Mutating a minibinder against a Rokubacteria zinc-finger protein

The target was a putative zinc-finger domain-containing protein from unclassified Candidatus Rokubacteria.

Target sequence: MNCRELIAVILEYLEGEMTPADVEEFETHLAKCAPCRAYLATYRKTKDLAADVGRIEMPAEMKERLREFLLRRLPRSSPAS

Starting binder sequence: SPEIERLFDKLLEDMEKIIKEVAKKYGVSPDKIIEAIKEIADIHKKNYEYMKKMGEPGLSPEETLQNFAKAIIRFFLGQ

The two are predicted to dock like this:
């Protein structure tokens, strides 16, 4: 596992969506890569900031429109459109 | 990097427009939501500059923007 591969799955790691084998590989790389540890720390801060704002009720329409807008900026990988 | 700043500025402008429109419709303040999104964007831009400085394989500015969008969807919107 290299730095780009780690960053590509960092969200899955933080949300507990990885297999134990994948977690072990991820954490092995973290143990020896300071830049990746710094990157993970900033994603934890991102999650904390989002949780803090999540205590403010965001209208469902706002979430839907923002999600739709942001998904259009991501590469398509699913045939279900 | 001028490229990453331009990409984020454009995306943030579009997001703020959506946030303000819906906030006005529902009578809620958009300010804390916008502030948080801008802070998260700043974090991702700083990560880009740090990884570039460290000589890692390097995420492109576009890849950095995509990671930001994924993080917003997951942590901010996906609940």
């Amino acid at each position: 596992m290299n730095c780009r591969e780690l960053i590509a799955v960092i969200l899955e790691y933080l949300e507990g969506e990885m297999t134990p084998a994948d977690v072990e590989e991820f954490e092995t790389h973290l143990a020896k890569c300071a830049p990746c540890r710094a990157y993970l720390a900033t994603y934890r801060k991102t999650k904390d900031l989002a949780a803090d704002v999540g205590r403010i009720e965001m209208p469902a329409e706002m979430k839907e429109r923002l999600r739709e807008f942001l998904l259009r900026r991501l590469p398509r990988s699913s045939p279900a459109s | 990097s001028p490229e990453i700043e331009r990409l984020f500025d454009k995306l943030l402008e579009d997001m703020e427009k959506i946030i303000k429109e819906v906030a006005k419709k529902y009578g809620v303040s958009p300010d804390k939501i916008i502030e948080a999104i801008k802070e998260i964007a700043d974090i991702h831009k700083k990560n880009y500059e740090y990884m570039k400085k460290m000589g890692e394989p390097g995420l492109s500015p576009e890849e950095t923007l995509q990671n930001f969008a994924k993080a917003i969807i997951r942590f901010f919107l996906g609940q």

All structures and binding effects described here were computed, and none were measured.

1. Mutating binder alanine 69 to methionine and phenylalanine 76 to methionine, both in helix 3, made predicted binding stronger. Ala69 had touched only target Leu70, whereas the longer Met69 also reached target Arg73 and Leu74. Met76 kept the ring's partners, target Ala50, Val53 and Met58. Wider coverage at 69 or a more flexible fit at 76 may have helped, but neither was tested alone. Both mutations entered the running best.

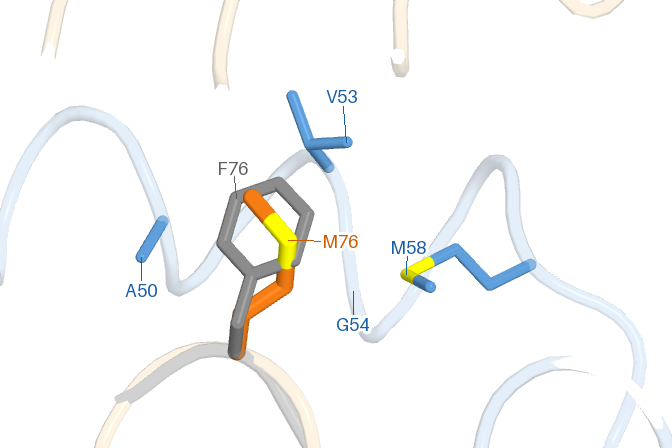
Phenylalanine 76 to methionine, with the old side chain gray, the new one orange, and target Ala50, Val53, Gly54 and Met58 blue. Only one of the repeated predictions is pictured each time, with dashes for its possible hydrogen bonds; a bond that most other predictions lack is treated as absent in the text.

2. Two binder loop mutations, glutamate 56 to tyrosine and leucine 59 to glutamine, left predicted binding about level with the running best. Tyr56 kept target Pro35 and added Cys3 and Cys33, while the polar Gln59 stayed against target Ile7 but lost Tyr39. A gain may have offset a loss, or both may have mattered little. Neither mutation was kept.

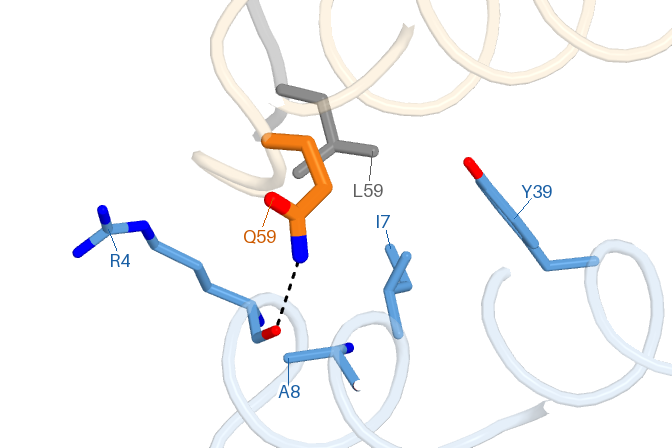
Leucine 59 to glutamine, with target Arg4, Ile7, Ala8 and Tyr39.

3. Binder leucine 11 to isoleucine, in helix 1, made no real difference to predicted binding. Leucine had rested against target Phe69, and isoleucine touched Leu70 as well. The two side chains are equal in size and both nonpolar, so they probably served this hydrophobic patch similarly. The running best stayed as it was.

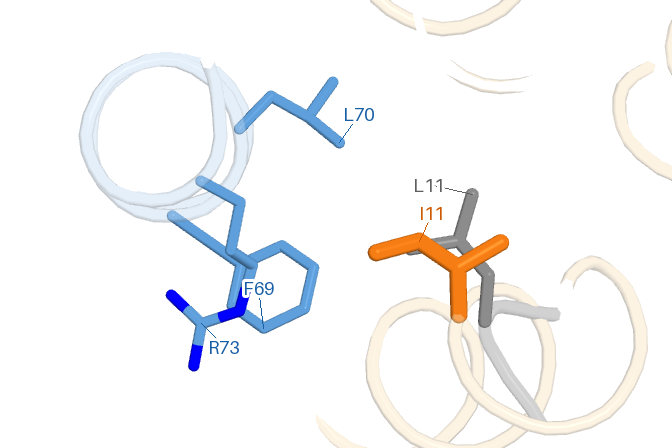
Binder leucine 11 to isoleucine, beside target Phe69, Leu70 and Arg73.

4. This step combined binder tyrosine 26 to glutamine in helix 1 with methionine 51 to phenylalanine in helix 2, and predicted binding was essentially unchanged. Gln26 preserved the hydrogen bond to target Glu61 and the contact with Pro59. Phe51 added target Cys3, Ile7 and Cys36 to the existing Pro35 and Tyr39. Touching more residues brought no net benefit, and the pair was dropped.

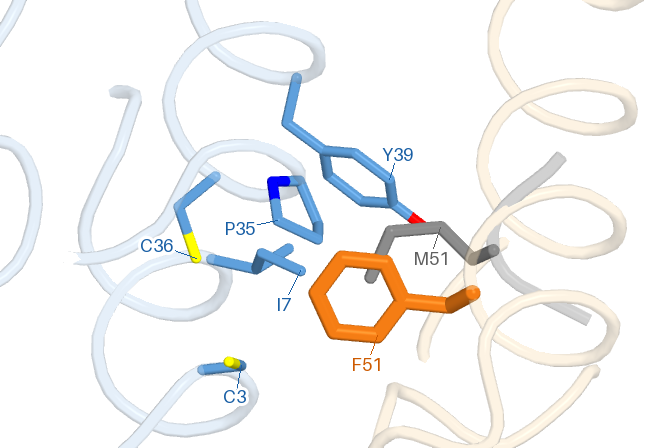
Methionine 51 to phenylalanine, with target Cys3, Ile7, Pro35, Cys36 and Tyr39.

5. Predicted binding held steady with binder methionine 15 to isoleucine in helix 1 and methionine 76 to leucine in helix 3. Position 15 still met target Leu66, Phe69 and Leu70, and position 76 still met target Ala50, Val53 and Met58. Both nonpolar patches seemed to accept a branched side chain in place of methionine. Neither mutation was carried forward.

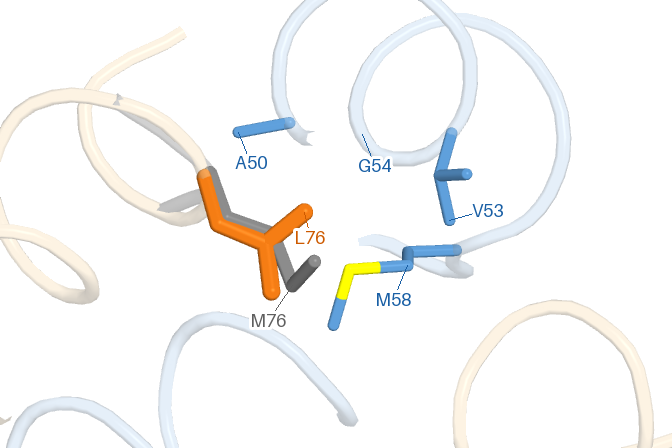
Methionine 76 to leucine, near target Ala50, Val53, Gly54 and Met58.

6. With binder leucine 11 to phenylalanine in helix 1 and phenylalanine 75 to tyrosine in helix 3, predicted binding was about the same. Phe11 extended beyond target Phe69 to Leu70 and Arg73. Tyr75 formed a hydrogen bond to target Glu15 but lost touch with Thr46. A new hydrogen bond replaces bonds to water, which may explain the lack of a net gain. Both mutations were set aside.

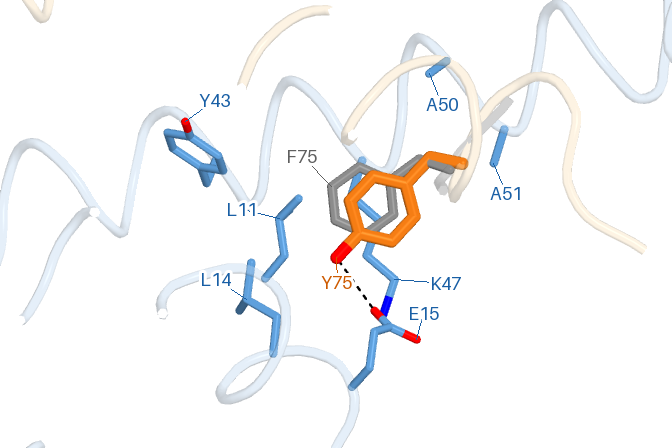
Phenylalanine 75 to tyrosine, with target residues including Leu11, Glu15 and Lys47.

7. Binder isoleucine 40 to leucine, in helix 2, was neutral for predicted binding. Leucine kept target Thr46 and Ala50 but gave up Leu49, which binder Ala36 now touched. The different branching apparently redistributed the packing without improving it, and the running best retained Ile40.

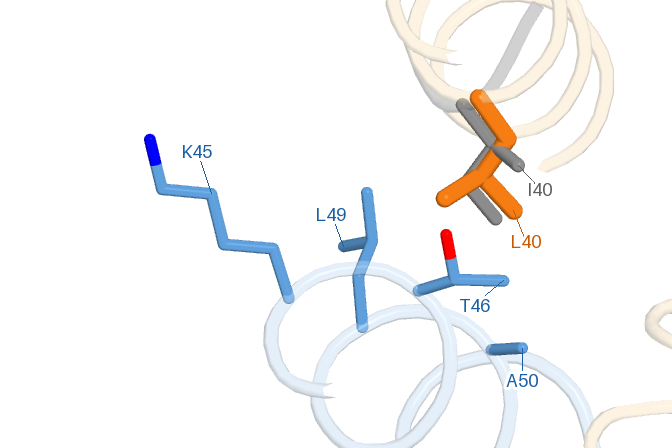
Isoleucine 40 to leucine, beside target Lys45, Thr46, Leu49 and Ala50.

8. Mutating binder glutamine 66 to tyrosine in helix 3 and leucine 77 to tryptophan in the following loop made predicted binding weaker. Position 66 kept target Leu74 and Pro75. Trp77 lost leucine's contact with target Met58 and its backbone hydrogen bond to Arg67, while neighbouring binder Met76 lost target Ala50. The bulky indole may have displaced this end of the binder, although Tyr66 could have contributed. The pair was discarded.

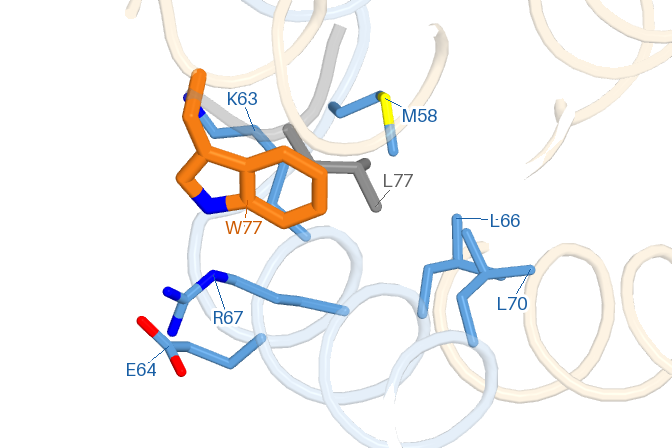
Leucine 77 to tryptophan, with target residues including Met58, Lys63, Leu66 and Arg67.

9. Binder tyrosine 26 to lysine in helix 1, together with isoleucine 43 to valine in helix 2, left predicted binding much as before. Lys26 replaced the hydrogen bond to target Glu61 with a salt bridge, and the smaller Val43 still reached target Thr42 and Lys45. Charged groups are costly to pull from water, so the salt bridge may have offered little advantage. Neither mutation was retained.

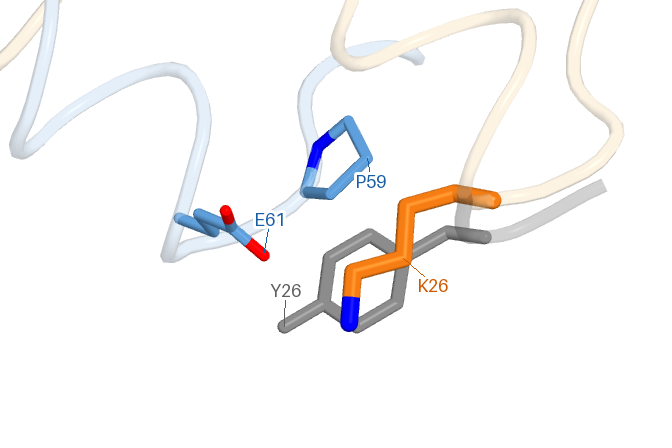
Tyrosine 26 to lysine, near target Pro59 and Glu61.

10. Predicted binding became stronger with binder asparagine 47 to isoleucine in helix 2 and glutamate 63 to aspartate in helix 3. Ile47 gave up a hydrogen bond to target Thr42 but lay against Ala38 as well as Tyr39 and Thr42. Asp63 preserved the salt bridge to target Arg4, and binder His44 gained a hydrogen bond to target Thr46. Isoleucine plausibly suited the nearby methyl groups and aromatic ring better than an amide, though its effect was not isolated. Both mutations joined the running best.

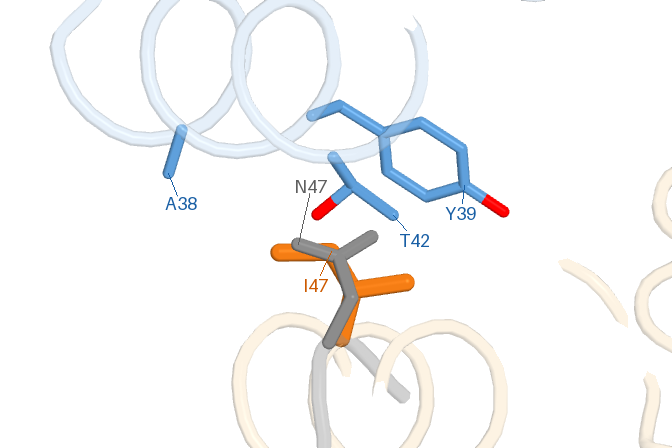
Asparagine 47 to isoleucine, with target Ala38, Tyr39 and Thr42.

11. Binder lysine 70 to tyrosine, in helix 3, produced no clear change in predicted binding. Either side chain leaned on target Leu74, suggesting that the ring offered little beyond the hydrocarbon stem of lysine. Elsewhere, binder Gly78 lost a backbone hydrogen bond to target Arg67. The running best kept Lys70.

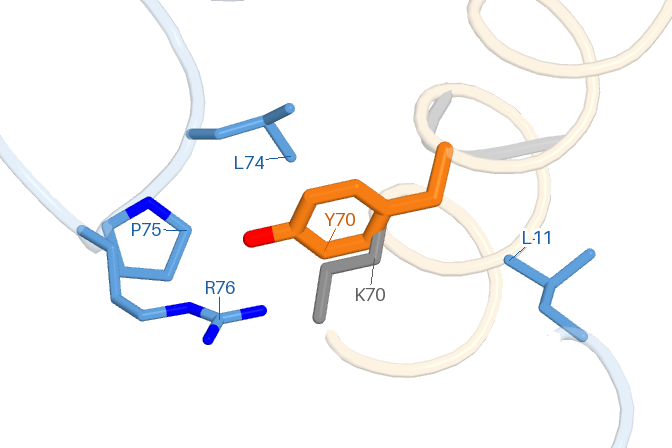
Lysine 70 to tyrosine, beside target Leu11, Leu74, Pro75 and Arg76.

12. Binder histidine 44 to tryptophan, in helix 2, gave stronger predicted binding. Like histidine, tryptophan touched target Thr42 and Tyr43 and hydrogen bonded to Thr46, but it also reached Tyr39. Binder Asn67 gained a hydrogen bond to that same tyrosine, and binder Ala71 met target Tyr43. The larger ring probably filled the space beside the two tyrosines while still satisfying the polar partner. Trp44 became part of the running best.

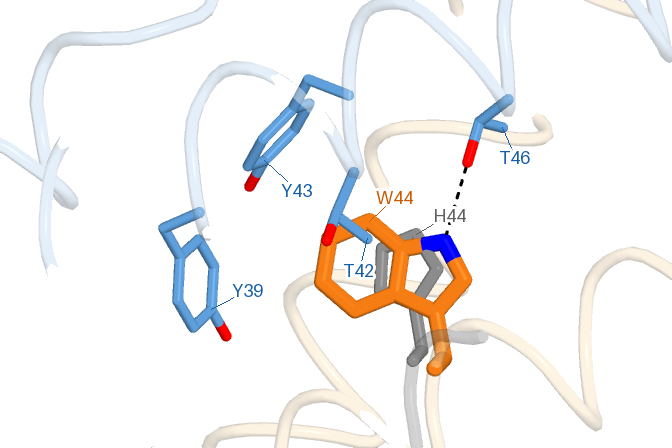
Histidine 44 to tryptophan, with target Tyr39, Thr42, Tyr43 and Thr46.

13. With binder methionine 15 to lysine in helix 1 and glutamate 39 to valine in helix 2, predicted binding was far weaker. Met15 had nestled among target Leu66, Phe69 and Leu70, but lysine kept only Phe69, and binder Leu11, Asp14 and Ile18 also lost contacts. Val39 merely grazed target Leu49, the glutamate's former partner. A charge in the hydrophobic patch was the likelier cause, since the nonpolar Ile15 had been tolerated in step 5, but the mutations were not separated. Both were rejected.

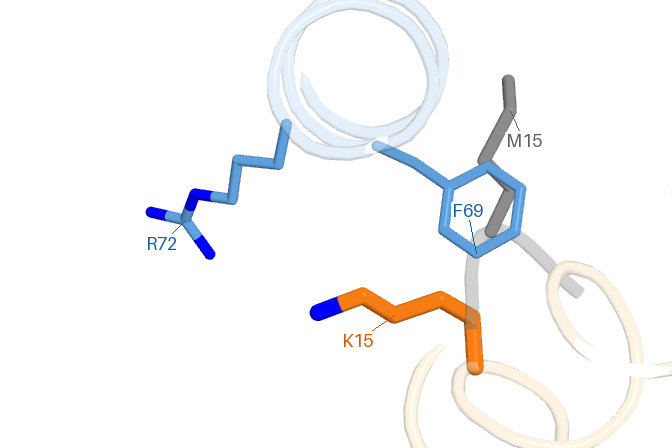
Methionine 15 to lysine, with the old binder laid onto the new pose beside target Phe69 and Arg72.

14. Binder phenylalanine 75 to tryptophan, in helix 3, left predicted binding about where it was. Tryptophan retained target Leu11, Tyr43, Thr46 and Lys47, adding Leu14 and a hydrogen bond to Glu15, while binder Arg74 lost target Leu11. The contacts did not make clear why the additions brought no gain. Phe75 remained in the running best.

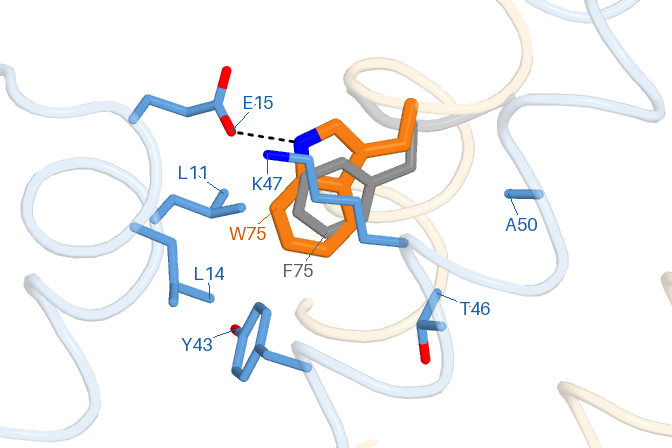
Phenylalanine 75 to tryptophan, with target residues including Leu11, Leu14, Glu15 and Tyr43.

15. Predicted binding was similar after binder glutamate 56 to alanine in the loop and lysine 70 to arginine in helix 3. Ala56 still touched target Pro35, and Arg70 still touched target Leu74. This suggested that the negative charge at 56 was dispensable and that either long, basic side chain could serve at 70. Neither mutation was adopted.

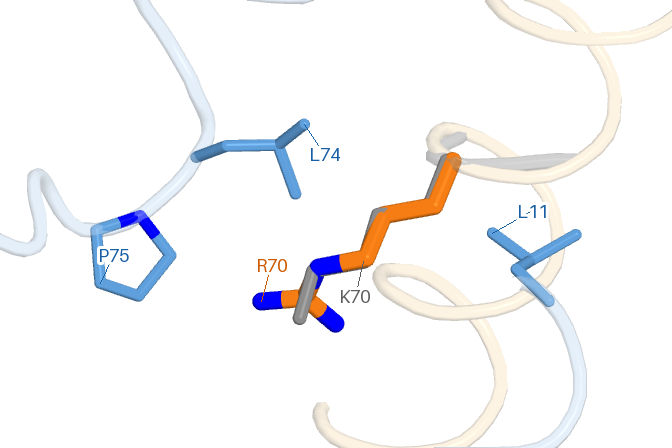
Lysine 70 to arginine, near target Leu11, Leu74 and Pro75.

16. Pairing binder glutamate 39 to leucine in helix 2 with phenylalanine 75 to tryptophan in helix 3 had no appreciable effect on predicted binding. Leu39 maintained the contact with target Leu49, and Trp75 again reached target Leu14 and hydrogen bonded to Glu15. As Trp75 alone had been neutral, the charge at 39 appeared unnecessary, which pointed further toward Lys15 as the problem in step 13. The running best was unaltered.

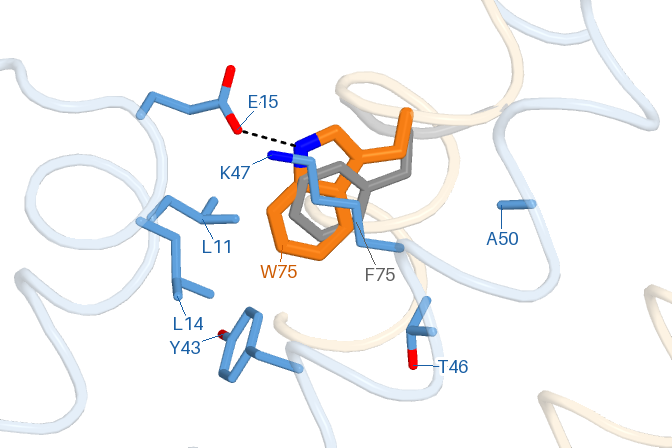
Phenylalanine 75 to tryptophan, with target residues including Leu14, Glu15, Thr46 and Lys47.

17. Binder glutamate 21 to aspartate in helix 1 and arginine 74 to lysine in helix 3 gave comparable predicted binding. The shorter Asp21 lost the salt bridge to target Arg65 and scarcely reached it. Lys74 paired with target Glu15, whereas arginine had paired with Glu17. Neither original salt bridge therefore seemed essential. The mutations were not kept.

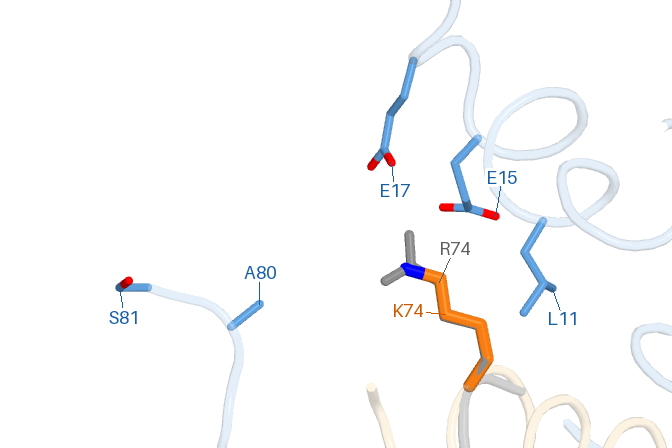
Arginine 74 to lysine, with target residues including Leu11, Glu15 and Glu17.

18. Two adjacent mutations in binder helix 3, alanine 71 to leucine and isoleucine 72 to valine, weakened predicted binding. Leu71 touched target Thr46 in addition to Tyr43, and Val72 still met target Leu70. However, binder Phe75 lost target Leu11 and Tyr43, and binder Arg74 lost its salt bridge to target Glu17. Leucine may have crowded its neighbours, or valine may have filled its space less fully. Neither went forward.

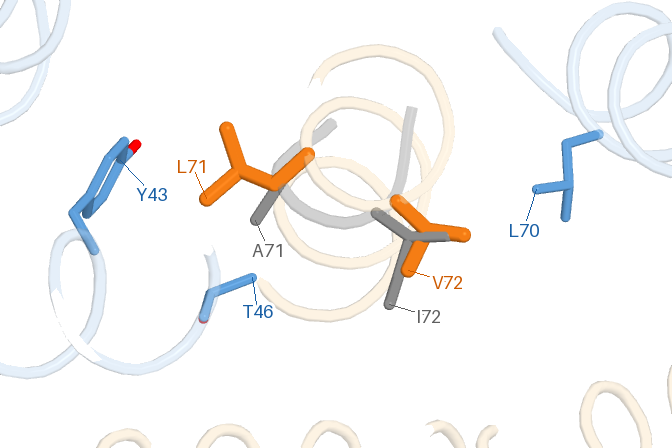
Alanine 71 to leucine and isoleucine 72 to valine, with target Tyr43, Thr46 and Leu70.

19. Mutating binder glutamate 21 to histidine in helix 1 and asparagine 67 to isoleucine in helix 3 made predicted binding far weaker. Glu21 had formed a salt bridge with target Arg65, and Asn67 a hydrogen bond with target Tyr39. The variant could not be placed reliably on the target, so its contacts were unknown. Isoleucine's side chain cannot hydrogen bond, and losing the salt bridge had been tolerated in step 17, which cast suspicion on Ile67 without clearing His21. Both were dropped.

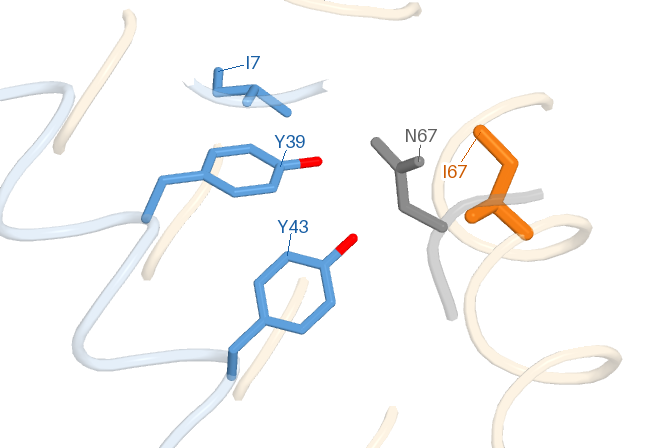
Asparagine 67 to isoleucine, with the variant laid onto the earlier design's pose beside target Ile7, Tyr39 and Tyr43.

The best design overall came from step 12 and carried Trp44, Ile47, Asp63, Met69 and Met76. Its predicted binding was far stronger than that of the starting binder, and its interface was modelled with confidence.

Final binder sequence: SPEIERLFDKLLEDMEKIIKEVAKKYGVSPDKIIEAIKEIADIWKKIYEYMKKMGEPGLSPEDTLQNFMKAIIRFMLGQ

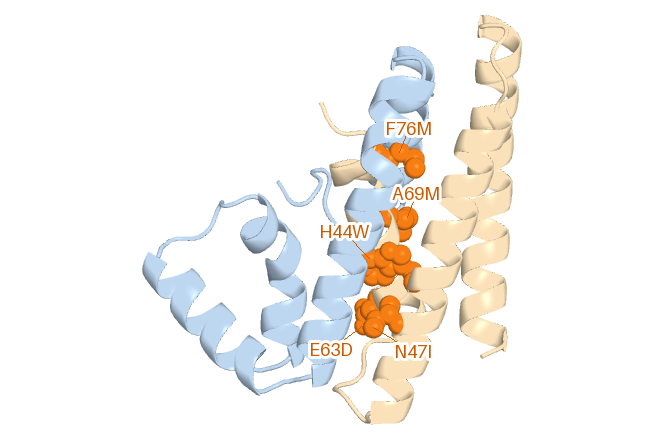
The final complex, with the target pale blue, the binder pale orange, and side chains that differ from the start as orange spheres.

Against this target, the predictions favored broad nonpolar coverage of two regions. The first, centered on target Leu66, Phe69 and Leu70, was covered by binder Leu11, Met15, Ile18, Met69, Ile72, Ile73 and Leu77, with binder Met76 nearby on target Ala50 and Met58. The second ran from target Ala38 to Thr46. There the predictions favored a large aromatic side chain able to hydrogen bond at binder position 44, the only gain traced to a single mutation. The best design accompanied it with a nonpolar Ile47, a polar Asn67 facing target Tyr39, a small Ala71 and an aromatic Phe75.

The predictions disfavored designs with a charge at binder position 15, tryptophan at 77, leucine at 71 or isoleucine at 67, although each warning was inferred from a pair of mutations. Larger rings at binder position 75, and the swaps of charged side chains at 56, 70 and 74, brought no predicted gain. Matching a side chain's size and polarity to its patch appeared to matter more than simply adding contacts.